The target is a NIPSNAP domain-containing protein from Chloroflexota, or possibly a single domain of it. The site we are examining is built mainly from helices and strands, and it mixes hydrophobic side chains with charged and polar ones.

The target sequence is: MAILHTRIFQAKPGQAGPLVEHFKVAIEQMKSHGMNWDTRISTDYYSGRSDRVKVEWVVEDLGDVDADVAKVMEIPEAAAFLGGWIEQLNNMINYSDADNWTIVE

The binder is a nanobody of 117 residues, starting from: QLQLVESGGGLVQAGGSMRLSCAASGFISPMTMGWHRQAPGKQRELVAKIFGDTISYDDSVKGRFTISRDNTKNTVYLQMNSLKVEDTAVYYCAAARPFDLGDPAYWGQGTQVTVSS

Numbering runs sequentially along each chain and follows no antibody scheme. All the structures and outcomes here come from computation, not from experiment.

At the start, all three of the nanobody's binding loops reach the target. In CDR1, P30 rests on target D66, V69 and A70. In CDR2, F51 lies against target M73, L82, G83 and I86, while T54 meets target E87. In CDR3, P98 touches target V69, F99 meets target R7 and W85, D100 forms a salt bridge with target R7, and L101 sits against target L89, N90, I93 and Y95.

Does F99L+H101's parent residue matter here, or more exactly, does F99L+L101H, in CDR3, sacrifice binding strength? No, predicted strength improves. Binder L99 keeps phenylalanine's contact with target W85 and its backbone hydrogen bond to R7, adding packing on R7 and a backbone bond to S96. Binder H101 lies along target N94, Y95 and S96 and bonds to the backbone of N94, which a leucine side chain cannot do. Nearby, binder R97 gains a salt bridge with target D66, and binder P98 moves from target V69 to I86. The added polar pairing may explain the gain, though neither change can take sole credit. This design becomes the current lead.

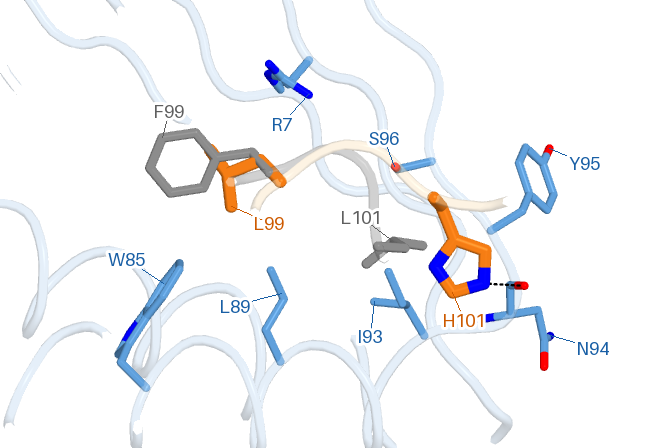
F99L+L101H near target R7, W85, N94 and S96, with old side chains in gray, new ones in orange and target residues in blue. Dashes in these pictures mark polar contacts in a single prediction; the discussion ignores those that don't recur across predictions.

Would L99A+D100S tighten or loosen the grip on the target? Loosen it greatly, by prediction, and no reliable bound arrangement emerges. Alanine lacks the bulk that binder L99 sets against target R7 and W85, and serine lacks the charge that pairs binder D100 with R7. Either loss could be responsible.

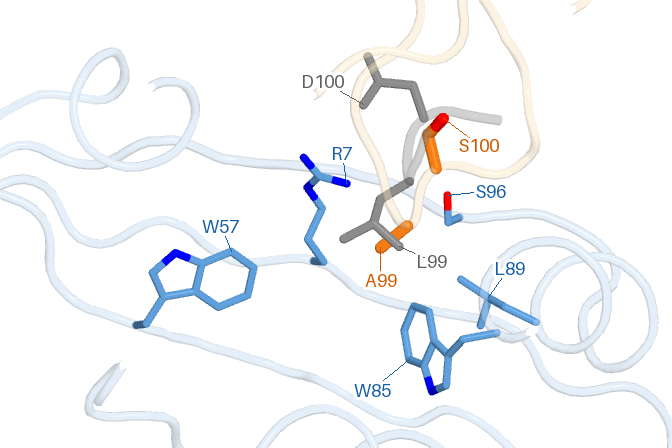
L99A+D100S beside target R7, W57, W85, L89 and S96.

Would R97E+D100R make a stronger or a weaker candidate for binding? A far weaker one, the predictions suggest, with no dependable placement on the target. Both changes reverse a charge that forms a salt bridge. In the old arrangement, binder E97 would face the negative target D66 and binder R100 the positive target R7, so repulsion is a plausible cause.

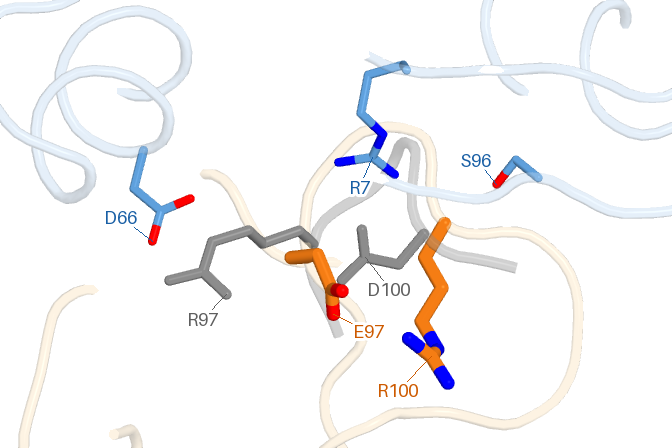
R97E+D100R with target R7, D66 and S96.

Is S29Y+R97S worse at binding than the current lead? Yes, it is predicted to be much worse, and its position on the target is uncertain. Binder S29 in CDR1 only grazes target A70 and M73, where a tyrosine may not fit. Serine at binder position 97 cannot keep the salt bridge to target D66. We cannot separate these two effects.

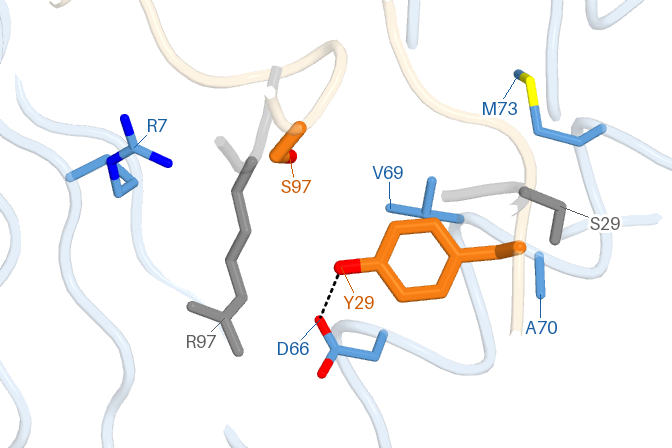
S29Y+R97S near target R7, D66, A70 and M73.

Does replacing two prolines, P30G+P98F, cost binding strength? Yes, modelled strength falls. Binder P30 sits against target D66, V69 and A70, whereas glycine merely brushes that helix. Binder F98 reaches beyond target I86 to V69, L82 and W85 and makes a backbone hydrogen bond to R7, but binder L99 loses its bond to target S96. The wider contact at position 98 apparently fails to offset the losses, although a paired change cannot settle that.

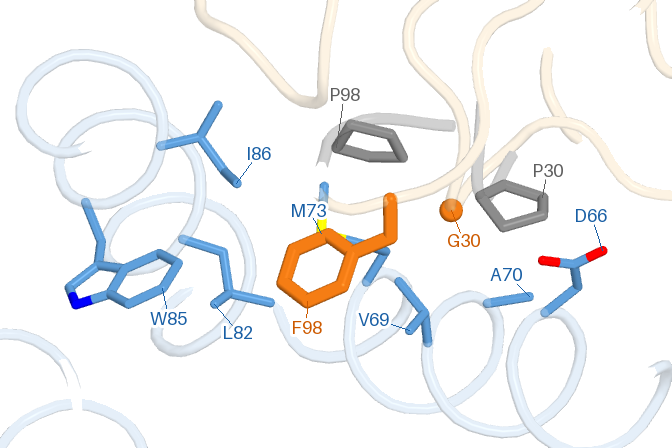
P30G+P98F among target D66, V69, A70, L82, W85 and I86.

Would P98I on its own tighten or loosen the grip? Tighten it, according to the prediction. Where proline touches only target I86, isoleucine spans V69, L82 and I86, and its branched hydrocarbon side chain seems well matched to this greasy helical surface. Binder L99 also gains contact with target W57, and binder H101 bonds to the backbone of target N90. P98I joins F99L+L101H in the current lead.

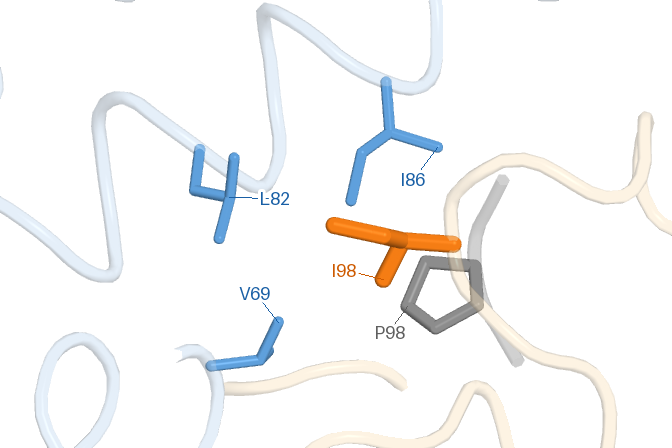
P98I against target V69, L82 and I86.

Is the D100M design a stronger or a weaker candidate? Far weaker, as computed, with no convincing bound structure. Methionine is uncharged and cannot replace the salt bridge from binder D100 to target R7. Because this change comes alone, it shows that the aspartate matters in its own right, most likely through that charge pair.

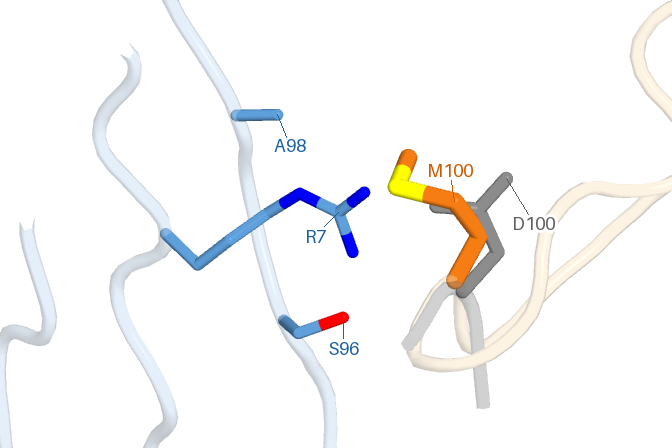
D100M beside target R7, S96 and A98.

Does the I98Y design bind worse than the current lead? Yes, far worse in the prediction. Tyrosine touches the same target residues as isoleucine, V69, L82 and I86, so those contacts do not explain the drop. Further along the loop, however, binder L99 loses its contact with target F9 and its bond to S96, and binder H101 loses its bond to the backbone of target N90. The larger, more polar ring may displace CDR3, at a cost that new contacts elsewhere do not repay.

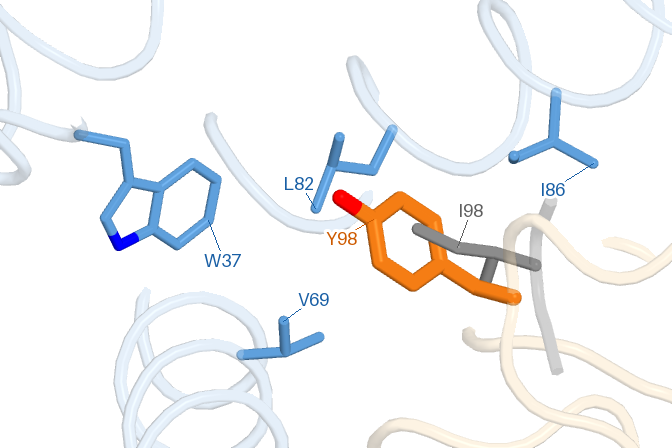
I98Y with target W37, V69, L82 and I86.

Does L99Y give up binding strength? Yes, the predicted loss is large. In the current lead, binder L99 nestles among target R7, F9, W57 and W85, with backbone hydrogen bonds to R7 and S96. Tyrosine still touches R7 and F9 and bonds to S96, but it loses both tryptophans and the bond to R7. A long ring ending in a hydroxyl probably fits this pocket less well than compact leucine.

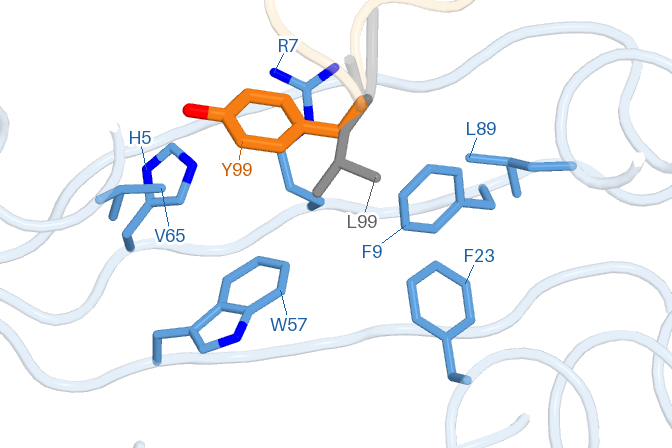
L99Y among target R7, F9, F23, W57 and V65.

Would P30Y+F51M make the hold tighter or looser? Much looser is the expectation, and the binder cannot be placed with confidence. Tyrosine adds bulk where binder P30 already meets target D66, V69 and A70. Methionine puts a flexible chain where the flat ring of binder F51 covers target M73, L82, G83 and I86. Either could spoil the fit against the helices.

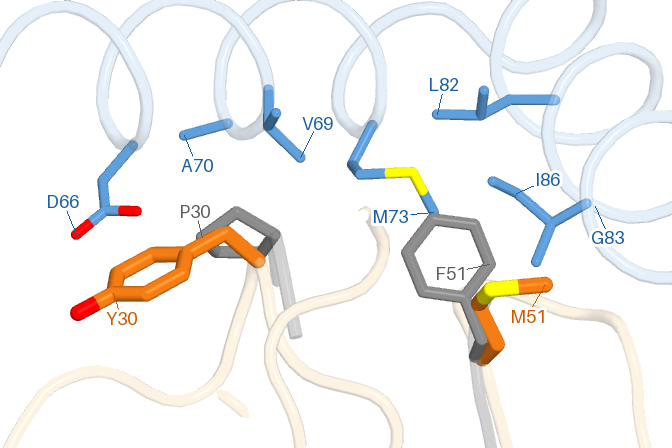
P30Y+F51M near target D66, V69, A70, M73, L82 and I86.

Would S29I+P30K, both in CDR1, be a stronger or a weaker candidate? Much weaker, it seems from the modelling, which yields no trustworthy complex. Isoleucine enlarges a residue that only skims target A70 and M73, while lysine replaces a compact, rigid proline with a long charged chain beside target V69 and A70. Target D66 is close by, but a nearby opposite charge does not guarantee a useful pairing.

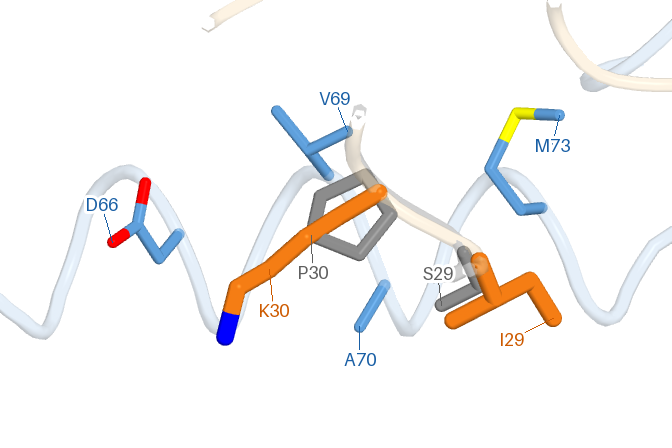
S29I+P30K beside target D66, V69, A70 and M73.

Is L99W worse at binding than the current lead? Yes, it is computed to be worse. Tryptophan keeps contact with target R7 and W57, reaches V65 and hydrogen bonds to H5. In exchange it gives up target F9 and W85 and the backbone bonds to R7 and S96, while binder H101 loses its bond to target N94. The large ring appears to find room at the expense of the loop's hydrogen bonding.

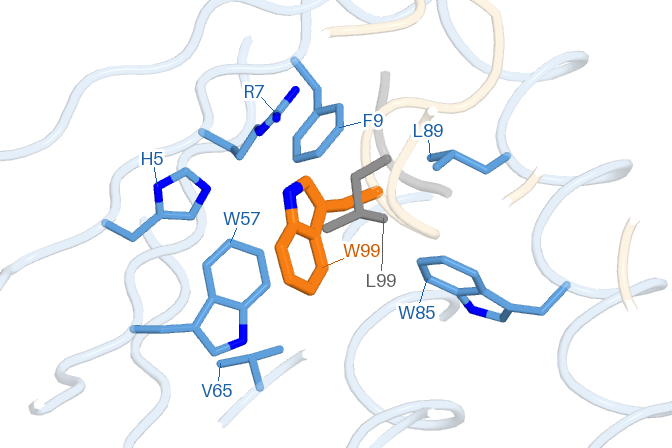
L99W among target H5, R7, F9, W57, V65 and W85.

Does G52N, in CDR2, sacrifice binding strength? No, predicted strength is about the same. Glycine hardly reaches target M73, whereas asparagine rests on M73 and A79. Binder F27 and S29 also gain contacts with target A70 and M73, respectively. Touching more of the target brings no clear benefit here, for reasons the contacts do not reveal, and the change is not kept.

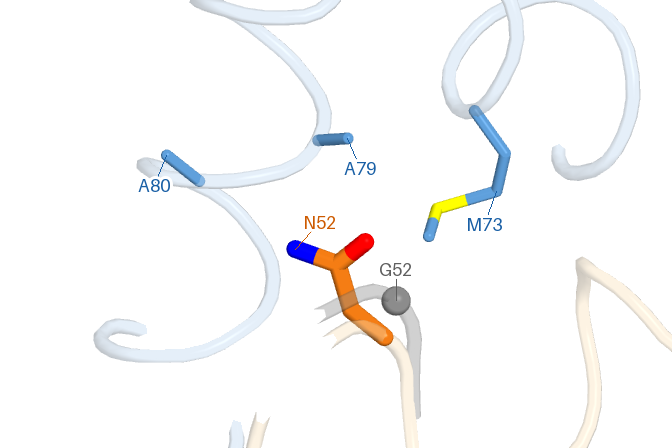
G52N near target M73, A79 and A80.

Would P30G alone tighten or loosen the grip? Loosen it sharply, in the model. Proline's packing on target D66, V69 and A70 dwindles to glancing contact with V69, A70 and M73, and binder H101 loses a bond to the backbone of target I93. Glycine both removes a side chain and frees the backbone, so proline may contribute loop shape as well as a snug surface.

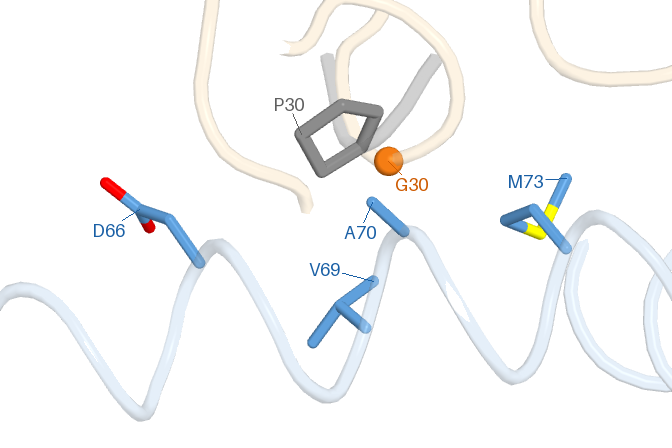
P30G with target D66, V69, A70 and M73.

Would H101L, which restores the starting residue, give a stronger or a weaker candidate? Weaker, the prediction indicates. In the current lead, binder H101 hydrogen bonds to the backbone of target N90, I93 and N94. Leucine lies against N90, I93 and Y95 but makes none of those bonds. This edge of the site seems to reward a side chain that can pair with exposed backbone.

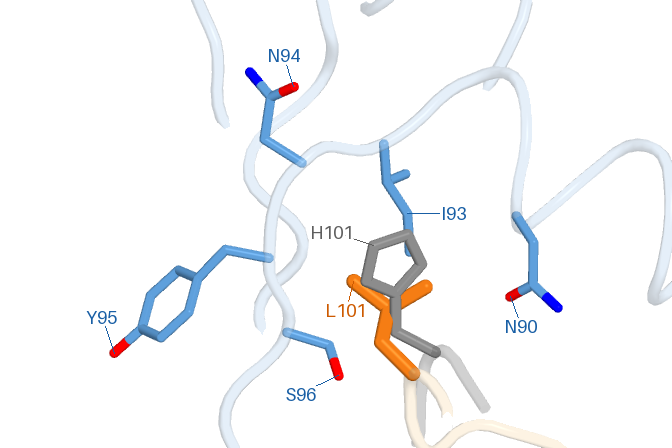
H101L beside target N90, I93, N94, Y95 and S96.

Is M31K, in CDR1, worse at binding than the current lead? No, it is predicted to be better. Methionine scarcely meets target D66, while lysine forms a salt bridge with it, and binder F27 settles onto target D66, A67 and A70. There are costs: binder R97 loses its own bridge to D66, and binder I98 leaves target V69 and L82. The new charge pair and closer CDR1 packing presumably outweigh them, and M31K enters the current lead.

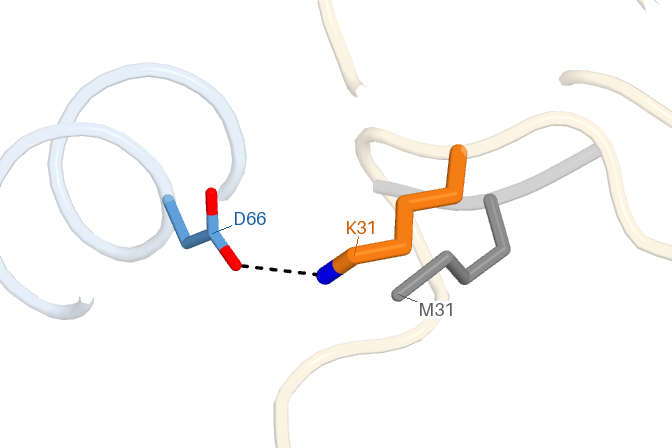
M31K next to target D66.

Does F51V cost binding strength? Yes, a great deal is predicted to be lost, and no credible bound position remains. Valine is hydrophobic too, but it is probably too short to cover target M73, L82, G83 and I86 as binder F51 does. Size and shape appear to count here, and the phenylalanine stays.

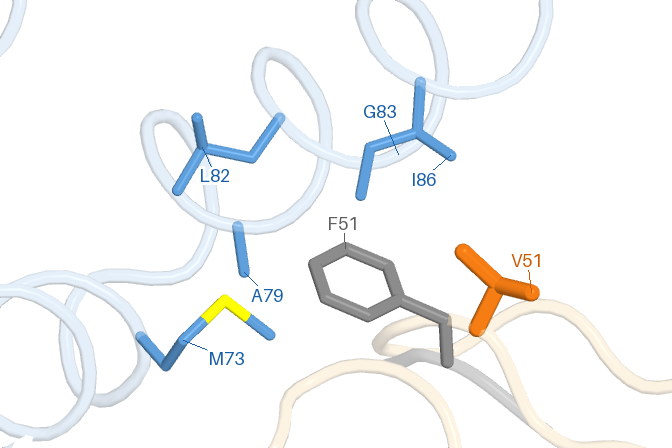
F51V laid onto the earlier design's pose, with target M73, A79, L82, G83 and I86.

The best design of the series carries M31K+P98I+F99L+L101H. It is predicted to bind far better than the start, with moderate confidence in its modelled interface.

Its sequence is: QLQLVESGGGLVQAGGSMRLSCAASGFISPKTMGWHRQAPGKQRELVAKIFGDTISYDDSVKGRFTISRDNTKNTVYLQMNSLKVEDTAVYYCAAARILDHGDPAYWGQGTQVTVSS

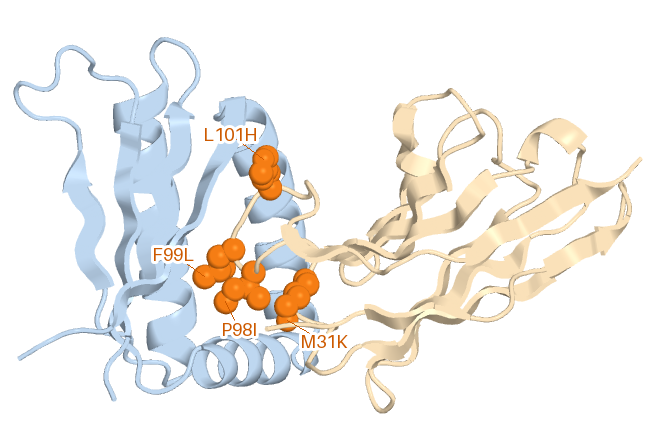
The whole final complex, with the target in pale blue, the binder in pale orange and side chains that differ from the start as orange spheres.

So what does this target want from a binder? In CDR3, the predictions favor medium-sized aliphatic side chains followed by polar ones. Binder I98 and L99 both make backbone hydrogen bonds to target R7 in the final model, with I98 against target V65 and L99 against target W37, W57 and W85. Binder position 100 favors aspartate, which pairs with target R7 and bonds to S96. Position 101 favors histidine over leucine, although in the final model it rests on target N90 and I93 without its earlier hydrogen bonds.

Along the helices, the predictions favor a compact proline at binder position 30 against target V69 and A70, a positive lysine at 31 for target D66, and a broad phenylalanine at 51 over target M73, L82, G83 and I86, with binder F27 adding further packing. The role of binder R97 is less certain, since it is never changed alone and ends up near the like charge of target R7.

The changes to avoid, on these predictions, are removing the binder's acid at 100, placing tyrosine at 98 or tyrosine or tryptophan at 99, and shrinking position 30 to glycine or position 51 to valine.